# Antibody design against UPF0235 protein SAMN05444272_3700

An aspartate near the start of a helix stands out on the target, UPF0235 protein SAMN05444272_3700, because it lies between an arginine and a lysine of the starting antibody Fv. All structures and binding outcomes here are computer predictions, not measurements.

Target sequence: MSGAAKPWRLSGDDILIDVRLTPKAAKDGVDGLEILSDGRPVLKARVRAVPEKGAANKALTQLMAKTLGLPKSAVALDSGSTSRLKTLRIANPDADTQAQLDALCAEPSS

Starting Fv: VH: QVQLKESGPGLVAPSQSLSITCTVSGFSLDDYNIHWVRQPPGKGLEWLGIIFVIGLPVYDSALMSRLSISKDNSKSQVFLKMNSLQSTDTAMYYCASYDAESKAGLQYWGQGTLVTVSA VL: DVLMTQTPLSLPVSLGDQASISCRSSQILLFSNSNTRLEWYLQKPGQSPKLLIYKVSNRYSGVPDRFSGSGSGTDFTLKISGVEAEDLGVYYCFQATQIPKTFGGGTQLEIK

Structure prediction before any mutation:
């Protein structure tokens, strides 16, 4: 039960990030850390895109790439294609990637 | 054409605060991280911190208690604030931009602004 | 924090000489994807620093072929084959592999 709650972890050479997605939102955005009722940490994200035919998934990966300053090809959906709880995979991460994720997790939504 | 320009107070008294504005053009602060670097006269370069595109800063560990970096994307401005100035804070202050996609280092630098901390 | 130690502090040369500048980190500069973000900069008098080399060995656009970077782990080297007058100034290594990012202390390349 111990340790700092964070929604991301190393997986081999990649980073995995757990995200709760809200589609059909008023604006795109990454809103920070949320601890789910079962204790799991996730990043909250919102996209304008509708949750149809992968549009919300594509919007999420593009939003995350933009937020982290990465090429679109560096961020992919790892799991959760039909779920609002998703895991993203980041290829080729570096210390800036980690620092941005840690900063996103340290600041409340504002 | 990419440009960064620092504007600061010049002379500041000890124990006071420093505020420097980095004005950028030729790119959007929605797309680029901005670093702050300083250089005391006759000495080496010192990394101070970064503000990411998401608007969140990370600082050098020794300076983080005195340092604040923020930005206003609509004005194309990045701000550095440092409290409790000492004579050792006398330096040329630079902002520099980093293409996060290519990760090819600090490609664009401002001209720098000299801040002198003197009684 | 990663300490970057450059040697020598001052490097006098004749034009046309080869120059070699060493940069050593206090920790191995390796991230999970085996990328090392070790960069070299030249600062001429009265100017802002200019990027020369990134990711250990890649020359930035417009940087002459006489500049080469190498190294791994904790030991990195910048070499300049056939030093020209425009190469004079202070050279800095910079590690961006870990936060906080850190510069070396600088090496002044100057004429004998």
């Amino acid at each position: 039960m111990s340790g700092a709650a964070k929604p991301w972890r190393l997986s081999g050479d990649d980073i995995l990030i757990d995200v709760r997605l809200t589609p059909k939102a008023a604006k795109d955005g990454v809103d920070g850390l949320e601890i789910l009722s079962d204790g799991r940490p996730v990043l909250k994200a919102r996209v304008r895109a509708v949750p149809e035919k992968g549009a919300a998934n594509k919007a999420l990966t593009q939003l995350m790439a933009k937020t982290l300053g990465l090429p679109k090809s560096a961020v992919a959906l790892d799991s959760g294609s039909t779920s609002r709880l998703k895991t993203l995979r980041i290829a080729n991460p570096d210390a800036d990637t980690q620092a941005q994720l840690d900063a996103l997790c340290a600041e409340p939504s504002s | 054409q990419v440009q960064l320009k620092e504007s600061g107070p010049g002379l500041v008294a000890p124990s006071q605060s420093l505020s420097i504005t980095c004005t950028v053009s030729g790119f959007s602060l929605d797309d680029y991280n901005i670093h702050w670097v300083r250089q005391p006269p006759g000495k080496g370069l010192e990394w101070l911190g970064i503000i990411f595109v998401i608007g969140l800063p990370v600082y050098d560990s020794a300076l983080m208690s005195r340092l604040s970096i923020s930005k206003d994307n609509s004005k194309s401005q990045v701000f550095l604030k440092m409290n409790s100035l000492q004579s050792t804070d006398t330096a040329m202050y630079y902002c520099a931009s980093y293409d996060a996609e290519s990760k090819a280092g600090l490609q664009y630098w401002g001209q720098g602004t000299l801040v002198t901390v003197s009684a | 924090d990663v300490l970057m130690t450059q040697t020598p502090l001052s490097l006098p040369v004749s034009l046309g000489d080869q120059a070699s500048i060493s940069c050593r980190s206090s920790q191995i500069l390796l991230f999970s994807n085996s990328n090392t973000r070790l960069e070299w900069y030249l600062q001429k008098p009265g100017q802002s620093p200019k990027l020369l080399i990134y990711k250990v060995s890649n020359r930035y656009s417009g940087v002459p072929d006489r500049f080469s970077g190498s190294g791994s782990g904790t030991d990195f080297t910048l070499k300049i084959s056939g030093v020209e007058a425009e190469d004079l100034g202070v050279y800095y290594c910079f590690q961006a592999t870990q936060i906080p990012k850190t510069f070396g202390g600088g090496t002044q390349l100057e004429i004998k």

Antibody residues carry H: (heavy) or L: (light) and are numbered sequentially along each chain. Unprefixed residues, such as that aspartate, Asp96, are the target's. Each design is made from and compared with the best design so far.

## The surface around Ala95 and Asp96

The first design is L:Phe31Tyr/L:Ile99Leu. The phenylalanine lies against Pro93, Asp94, Ala95 and Gln98, while the isoleucine grazes Ala95, Asp96 and Ala99. Predicted affinity rises sharply, and both edits are kept. The tyrosine hydrogen-bonds to Gln98 and the leucine settles against Ala95; either could account for the gain.

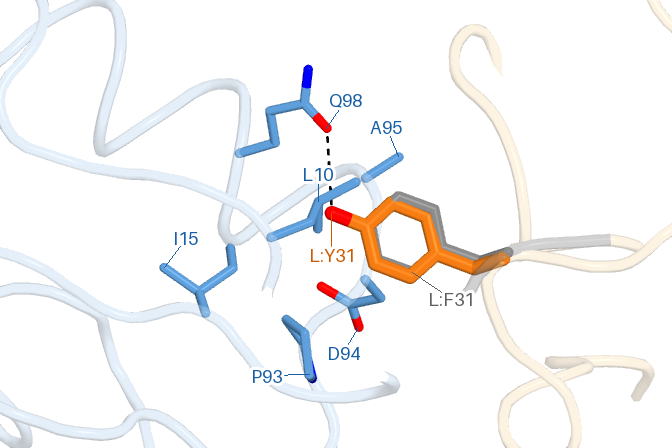
L:Phe31Tyr beside Pro93, Asp94, Ala95 and Gln98, with the old side chain gray, the new one orange and the target blue. The close-ups each come from a single predicted structure, whose polar contacts are dashed; only those that persist from model to model count as bonds in the text.

H:Phe52Tyr/H:Val53Leu alters a ring resting on Asp96 and Gln100 and a valine that skims Lys66, Thr67, Gly69 and Gln100. The pair is predicted to improve binding and is carried forward. The leucine stays peripheral, so the likelier cause is the tyrosine, which keeps the ring contacts and hydrogen-bonds to Asp96.

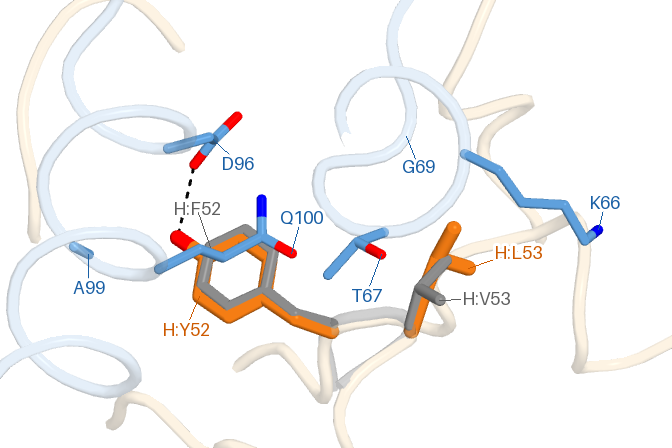
H:Phe52Tyr/H:Val53Leu with Lys66, Thr67, Gly69, Asp96 and Gln100.

H:Tyr52Asp/H:Ala100Thr/L:Tyr31His/L:Ser34Asn replaces both new tyrosines, an alanine against Gly69 and a serine at the fringe of Asp13. Predicted affinity falls steeply, and the edits are dropped. The complex is too uncertain to read contacts from, though an aspartate facing Asp96 would plausibly be repelled.

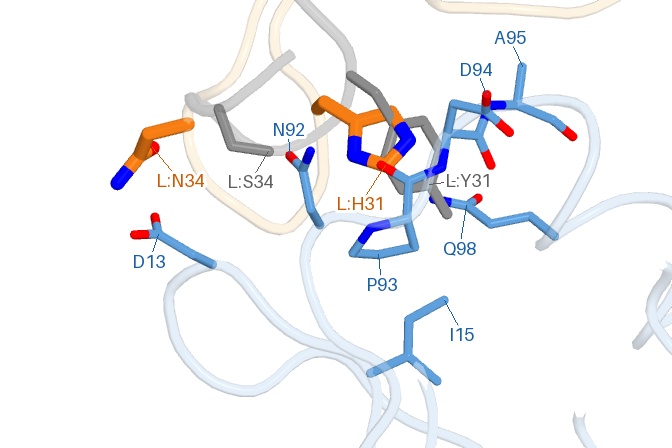
L:Tyr31His/L:Ser34Asn near Asp13 and the stretch from Asn92 to Ala95.

In H:Asp31Glu/L:Tyr31Phe/L:Asn33Gly/L:Gln98Glu, the outgoing aspartate forms a salt bridge with Lys66 and the tyrosine bonds to Gln98. The asparagine and glutamine only brush Asp13 and Ala95, respectively. Predicted binding holds level, and nothing is kept. The salt bridge and hydrogen bond both disappear while the ring still covers Pro93 to Ala95, suggesting that neither polar link is essential.

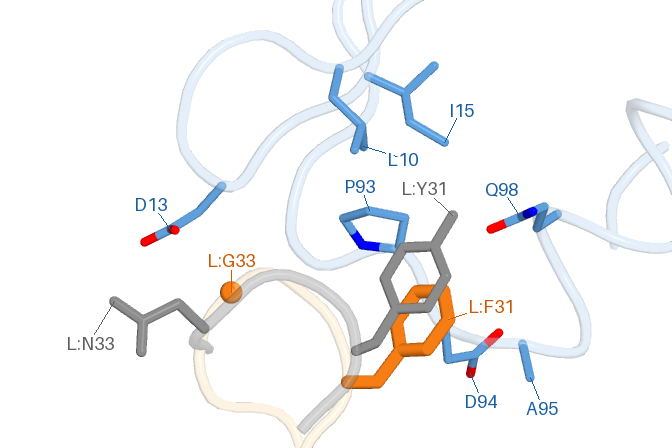
L:Tyr31Phe/L:Asn33Gly with Asp13, Pro93, Asp94, Ala95 and Gln98.

H:Leu53Met/L:Tyr31Phe/L:Arg37Tyr/L:Leu99Phe changes the peripheral leucine, the same tyrosine, an arginine paired with Asp94 and Asp96, and the leucine on Ala95. This design is predicted to impair binding severely and is discarded. The methionine reaches Gly69 and L:Phe99 spreads over Ala95, Asp96 and Ala99, but L:Tyr37 merely rests against Asp94. Losing the positive charge beside these aspartates is a likely cost, though it is not tested alone.

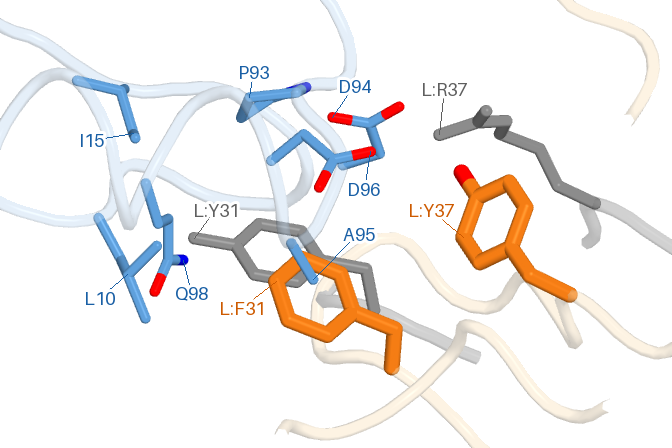
L:Tyr31Phe/L:Arg37Tyr beside Asp94, Ala95, Asp96 and Gln98.

H:Asn33Trp/H:Asp99Arg/L:Asn33Ser changes two heavy-chain residues without lasting target contacts and the asparagine near Asp13. Predicted affinity rises, making this the best design so far. The tryptophan lies against Asp96 and the serine hydrogen-bonds to Asp13. The arginine finds no stable partner, but its charge may suit this acidic surface.

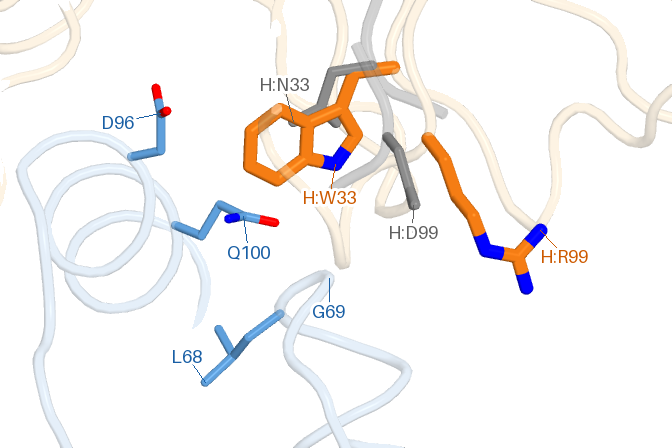
H:Asn33Trp/H:Asp99Arg with Leu68, Gly69, Asp96 and Gln100.

## The flanks at Pro71 and Asp13

H:Asp30Gln/H:Glu101Trp replaces an aspartate linked to Lys66 by a backbone hydrogen bond and a glutamate lying along Leu70 and Pro71. Binding is predicted to weaken, so neither edit stays. The glutamine loses the bond, and the tryptophan reaches only the glutamate's old partners, so its bulk seems to add little.

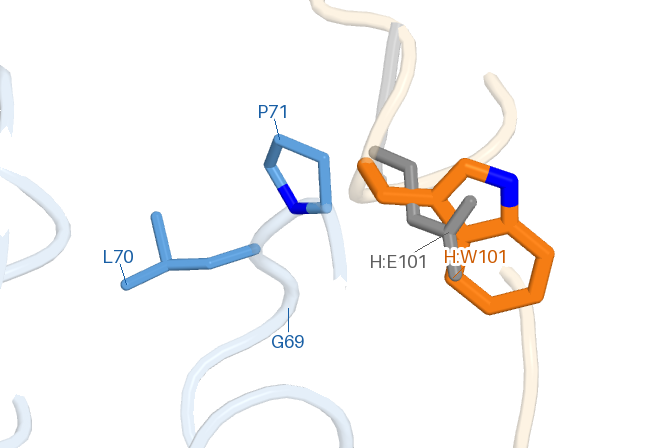
H:Glu101Trp beside Gly69, Leu70 and Pro71.

In H:Pro57Ala/H:Tyr98Thr/L:Ser32Leu/L:Gln98Leu, the old heavy-chain residues have no persistent contacts, the serine grazes Asp13 and Pro93, and the glutamine grazes Ala95. The set is predicted to improve binding and is retained. Of the new residues, only L:Leu32 engages the target, at Asp13. Next to it, L:Ser33 switches its hydrogen bond to Asn92 and L:Ser34 meets Asp94, so a better-seated loop may explain the gain.

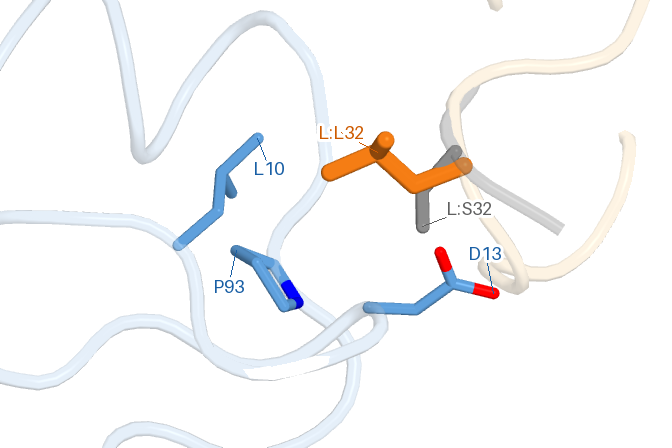
L:Ser32Leu with Leu10, Asp13 and Pro93.

## The Asp13 edge and the helix face

H:Asp30Ser/H:Tyr52Ser/L:Ser33Asp/L:Leu99Ser removes an aspartate now only skimming Lys66, the tyrosine on Asp96 and Gln100, the serine at Asp13 and Asn92, and the leucine on Ala95. A large fall in predicted affinity rules the design out. H:Ser52 bonds to Gln100 but leaves Asp96, L:Asp33 brings like charge close to Asp13, and L:Ser99 scarcely reaches Ala95. Lost packing and repulsion may both contribute.

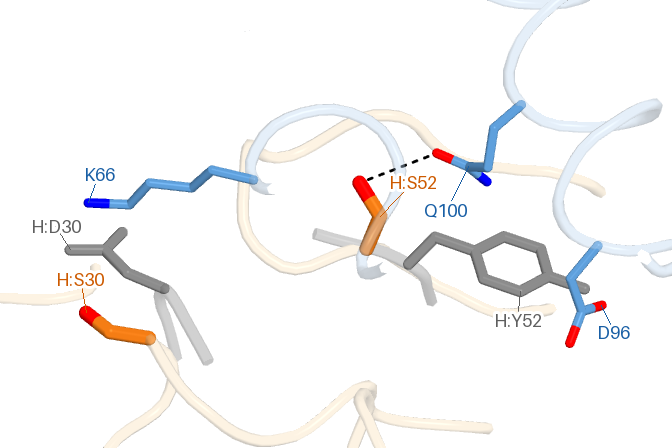
H:Tyr52Ser/H:Asp30Ser with Lys66, Asp96 and Gln100.

H:Asp30Ser/L:Ser33Thr revisits the aspartate near Lys66 and the serine bonded to Asn92. Predicted affinity is essentially unchanged, and the pair is not adopted. The threonine bonds to Asp13 instead, apparently an even trade. H:Ser30 stays marginal and probably had little part in the previous fall.

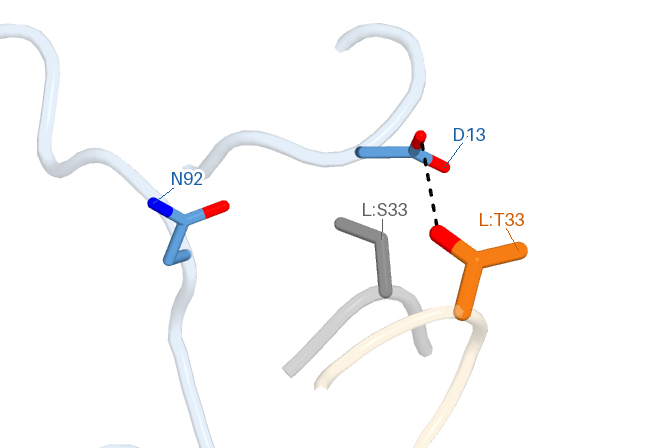
L:Ser33Thr with Asp13 and Asn92.

H:Tyr52Val/L:Leu32Ile/L:Ser33Arg exchanges the tyrosine bonded to Asp96 and two residues touching Asp13. These edits are predicted to impair binding and are set aside. The isoleucine stays on Asp13 and the arginine forms a salt bridge with it, giving up Asn92. The valine touches only Gln100, and losing Asp96 probably outweighs the new ion pair.

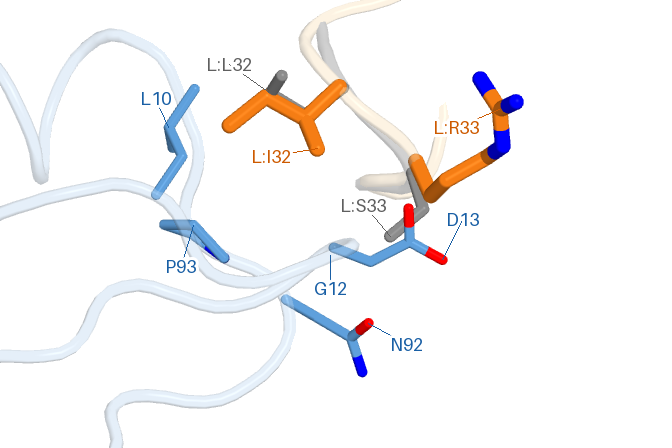
L:Leu32Ile/L:Ser33Arg with Asp13, Asn92 and Pro93.

H:Tyr52Thr/H:Leu56Tyr changes that tyrosine again, along with a leucine covering Ala99 and Ala103. Predicted affinity drops a long way, and the design is rejected. H:Tyr56 trades Ala99 for a hydrogen bond to Glu107, while the threonine keeps only Gln100. Once more, a short side chain at H:52 appears unable to reach Asp96.

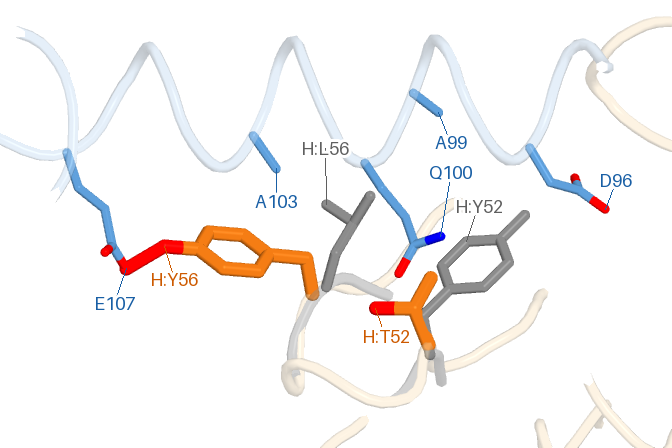
H:Leu56Tyr/H:Tyr52Thr along Asp96, Ala99, Gln100, Ala103 and Glu107.

L:Ser33Ile/L:Ser34Ala removes the hydroxyls from one serine at Asp13 and Asn92 and another against Asp94. Predicted binding stays about the same, so the serines remain. The replacements touch the same partners without the Asn92 hydrogen bond, suggesting that this edge does not need hydroxyls.

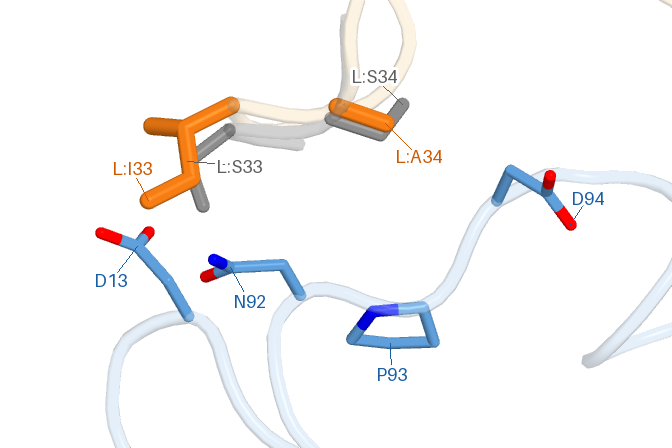
L:Ser33Ile/L:Ser34Ala with Asp13, Asn92, Pro93 and Asp94.

## The Leu104 patch and the surrounding loops

H:Leu53Thr/H:Ile54Ser shrinks the peripheral leucine and an isoleucine nestled among Thr67, Gln100 and Leu104. The edits are predicted to impair binding greatly and are not kept. The serine loses Leu104 and only skims the other two, the threonine grazes Gly69, and H:Glu101 loses its backbone hydrogen bond to Gly69. Uncovering a partly hydrophobic patch between helices is the likely cause.

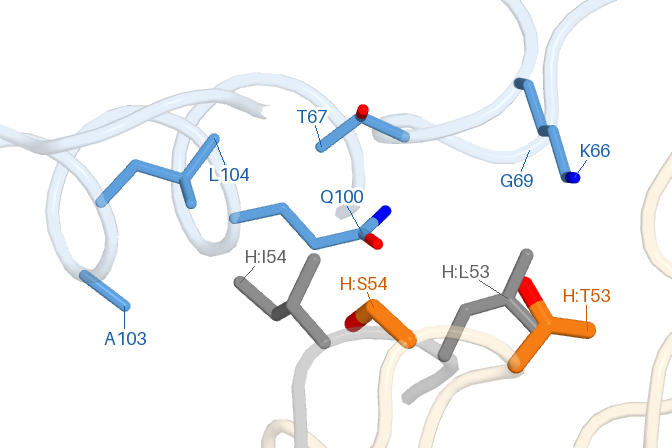
H:Ile54Ser/H:Leu53Thr with Thr67, Gly69, Gln100 and Leu104.

H:Gln107Glu/L:Asn35Pro alters two residues with no regular hold on the target. No real change in affinity is predicted, and the best design so far stands. Neither replacement engages the target. L:Tyr31 loses its contact with Gln98, again hinting that this bond is dispensable.

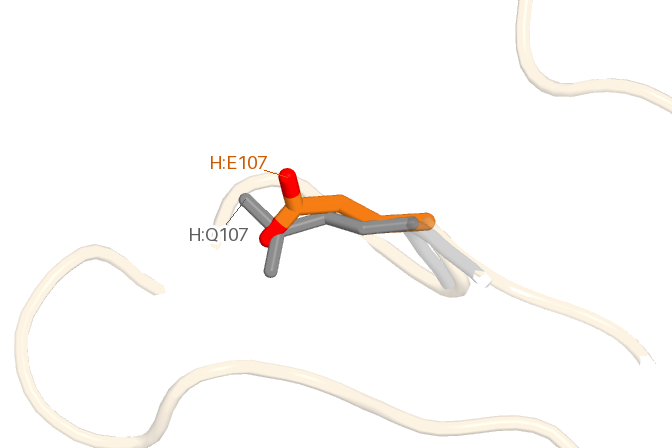
H:Gln107Glu, with no target residue near enough to draw.

H:Tyr52Arg/L:Ser33Tyr replaces the tyrosine on Asp96 and Gln100 and the serine at Asp13 and Asn92. Predicted affinity plunges, and both edits are discarded. No reliable arrangement of the complex emerges, so contacts cannot explain the fall. Opposite charge near Asp96 is not enough, at least alongside L:Tyr33.

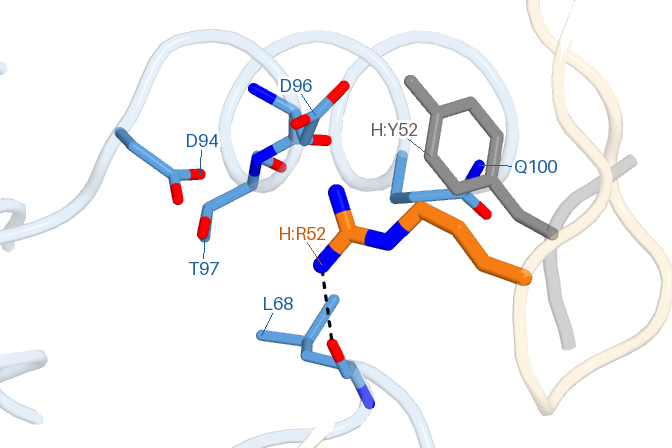
H:Tyr52Arg with Asp94, Asp96, Thr97 and Gln100.

## The whole interface

The best design overall is the one completed by H:Pro57Ala/H:Tyr98Thr/L:Ser32Leu/L:Gln98Leu. It is predicted to bind far better than the starting Fv, with a confidently modelled interface.

Final Fv: VH: QVQLKESGPGLVAPSQSLSITCTVSGFSLDDYWIHWVRQPPGKGLEWLGIIYLIGLAVYDSALMSRLSISKDNSKSQVFLKMNSLQSTDTAMYYCASTRAESKAGLQYWGQGTLVTVSA VL: DVLMTQTPLSLPVSLGDQASISCRSSQILLYLSSNTRLEWYLQKPGQSPKLLIYKVSNRYSGVPDRFSGSGSGTDFTLKISGVEAEDLGVYYCFQATLLPKTFGGGTQLEIK

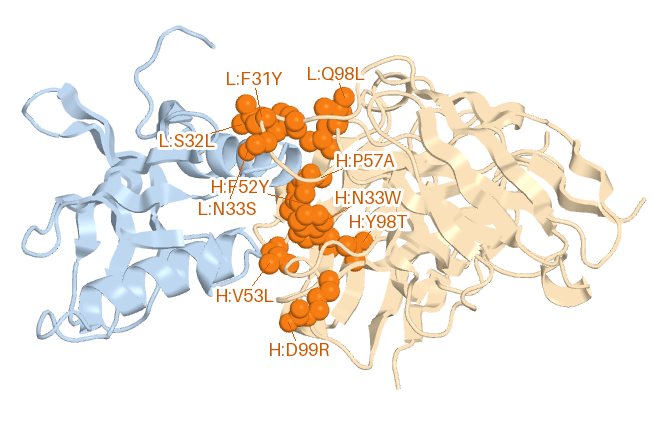
The final complex, with the target pale blue, the binder pale orange and side chains that differ from the start as orange spheres.

The predictions favor surrounding Asp96 with aromatic and basic side chains: tyrosine at H:52, tryptophan at H:33, and salt bridges from L:Arg37 and L:Lys101, with H:Lys103 pairing with Asp94. They also favor an aromatic ring at L:31 over Pro93 to Ala95, and aliphatic residues at H:54 against Leu104, H:56 against Ala99 and Ala103, and L:99 against Ala95. Leucine suits L:32 beside Asp13, while L:33 tolerates several small or medium uncharged residues.

Every design that gives up H:Tyr52 is predicted to bind worse, although each carries other edits too. With the same caveat, the predictions argue against small polar residues at H:54 or L:99, removing the charge at L:37, and placing acids next to the target's aspartates.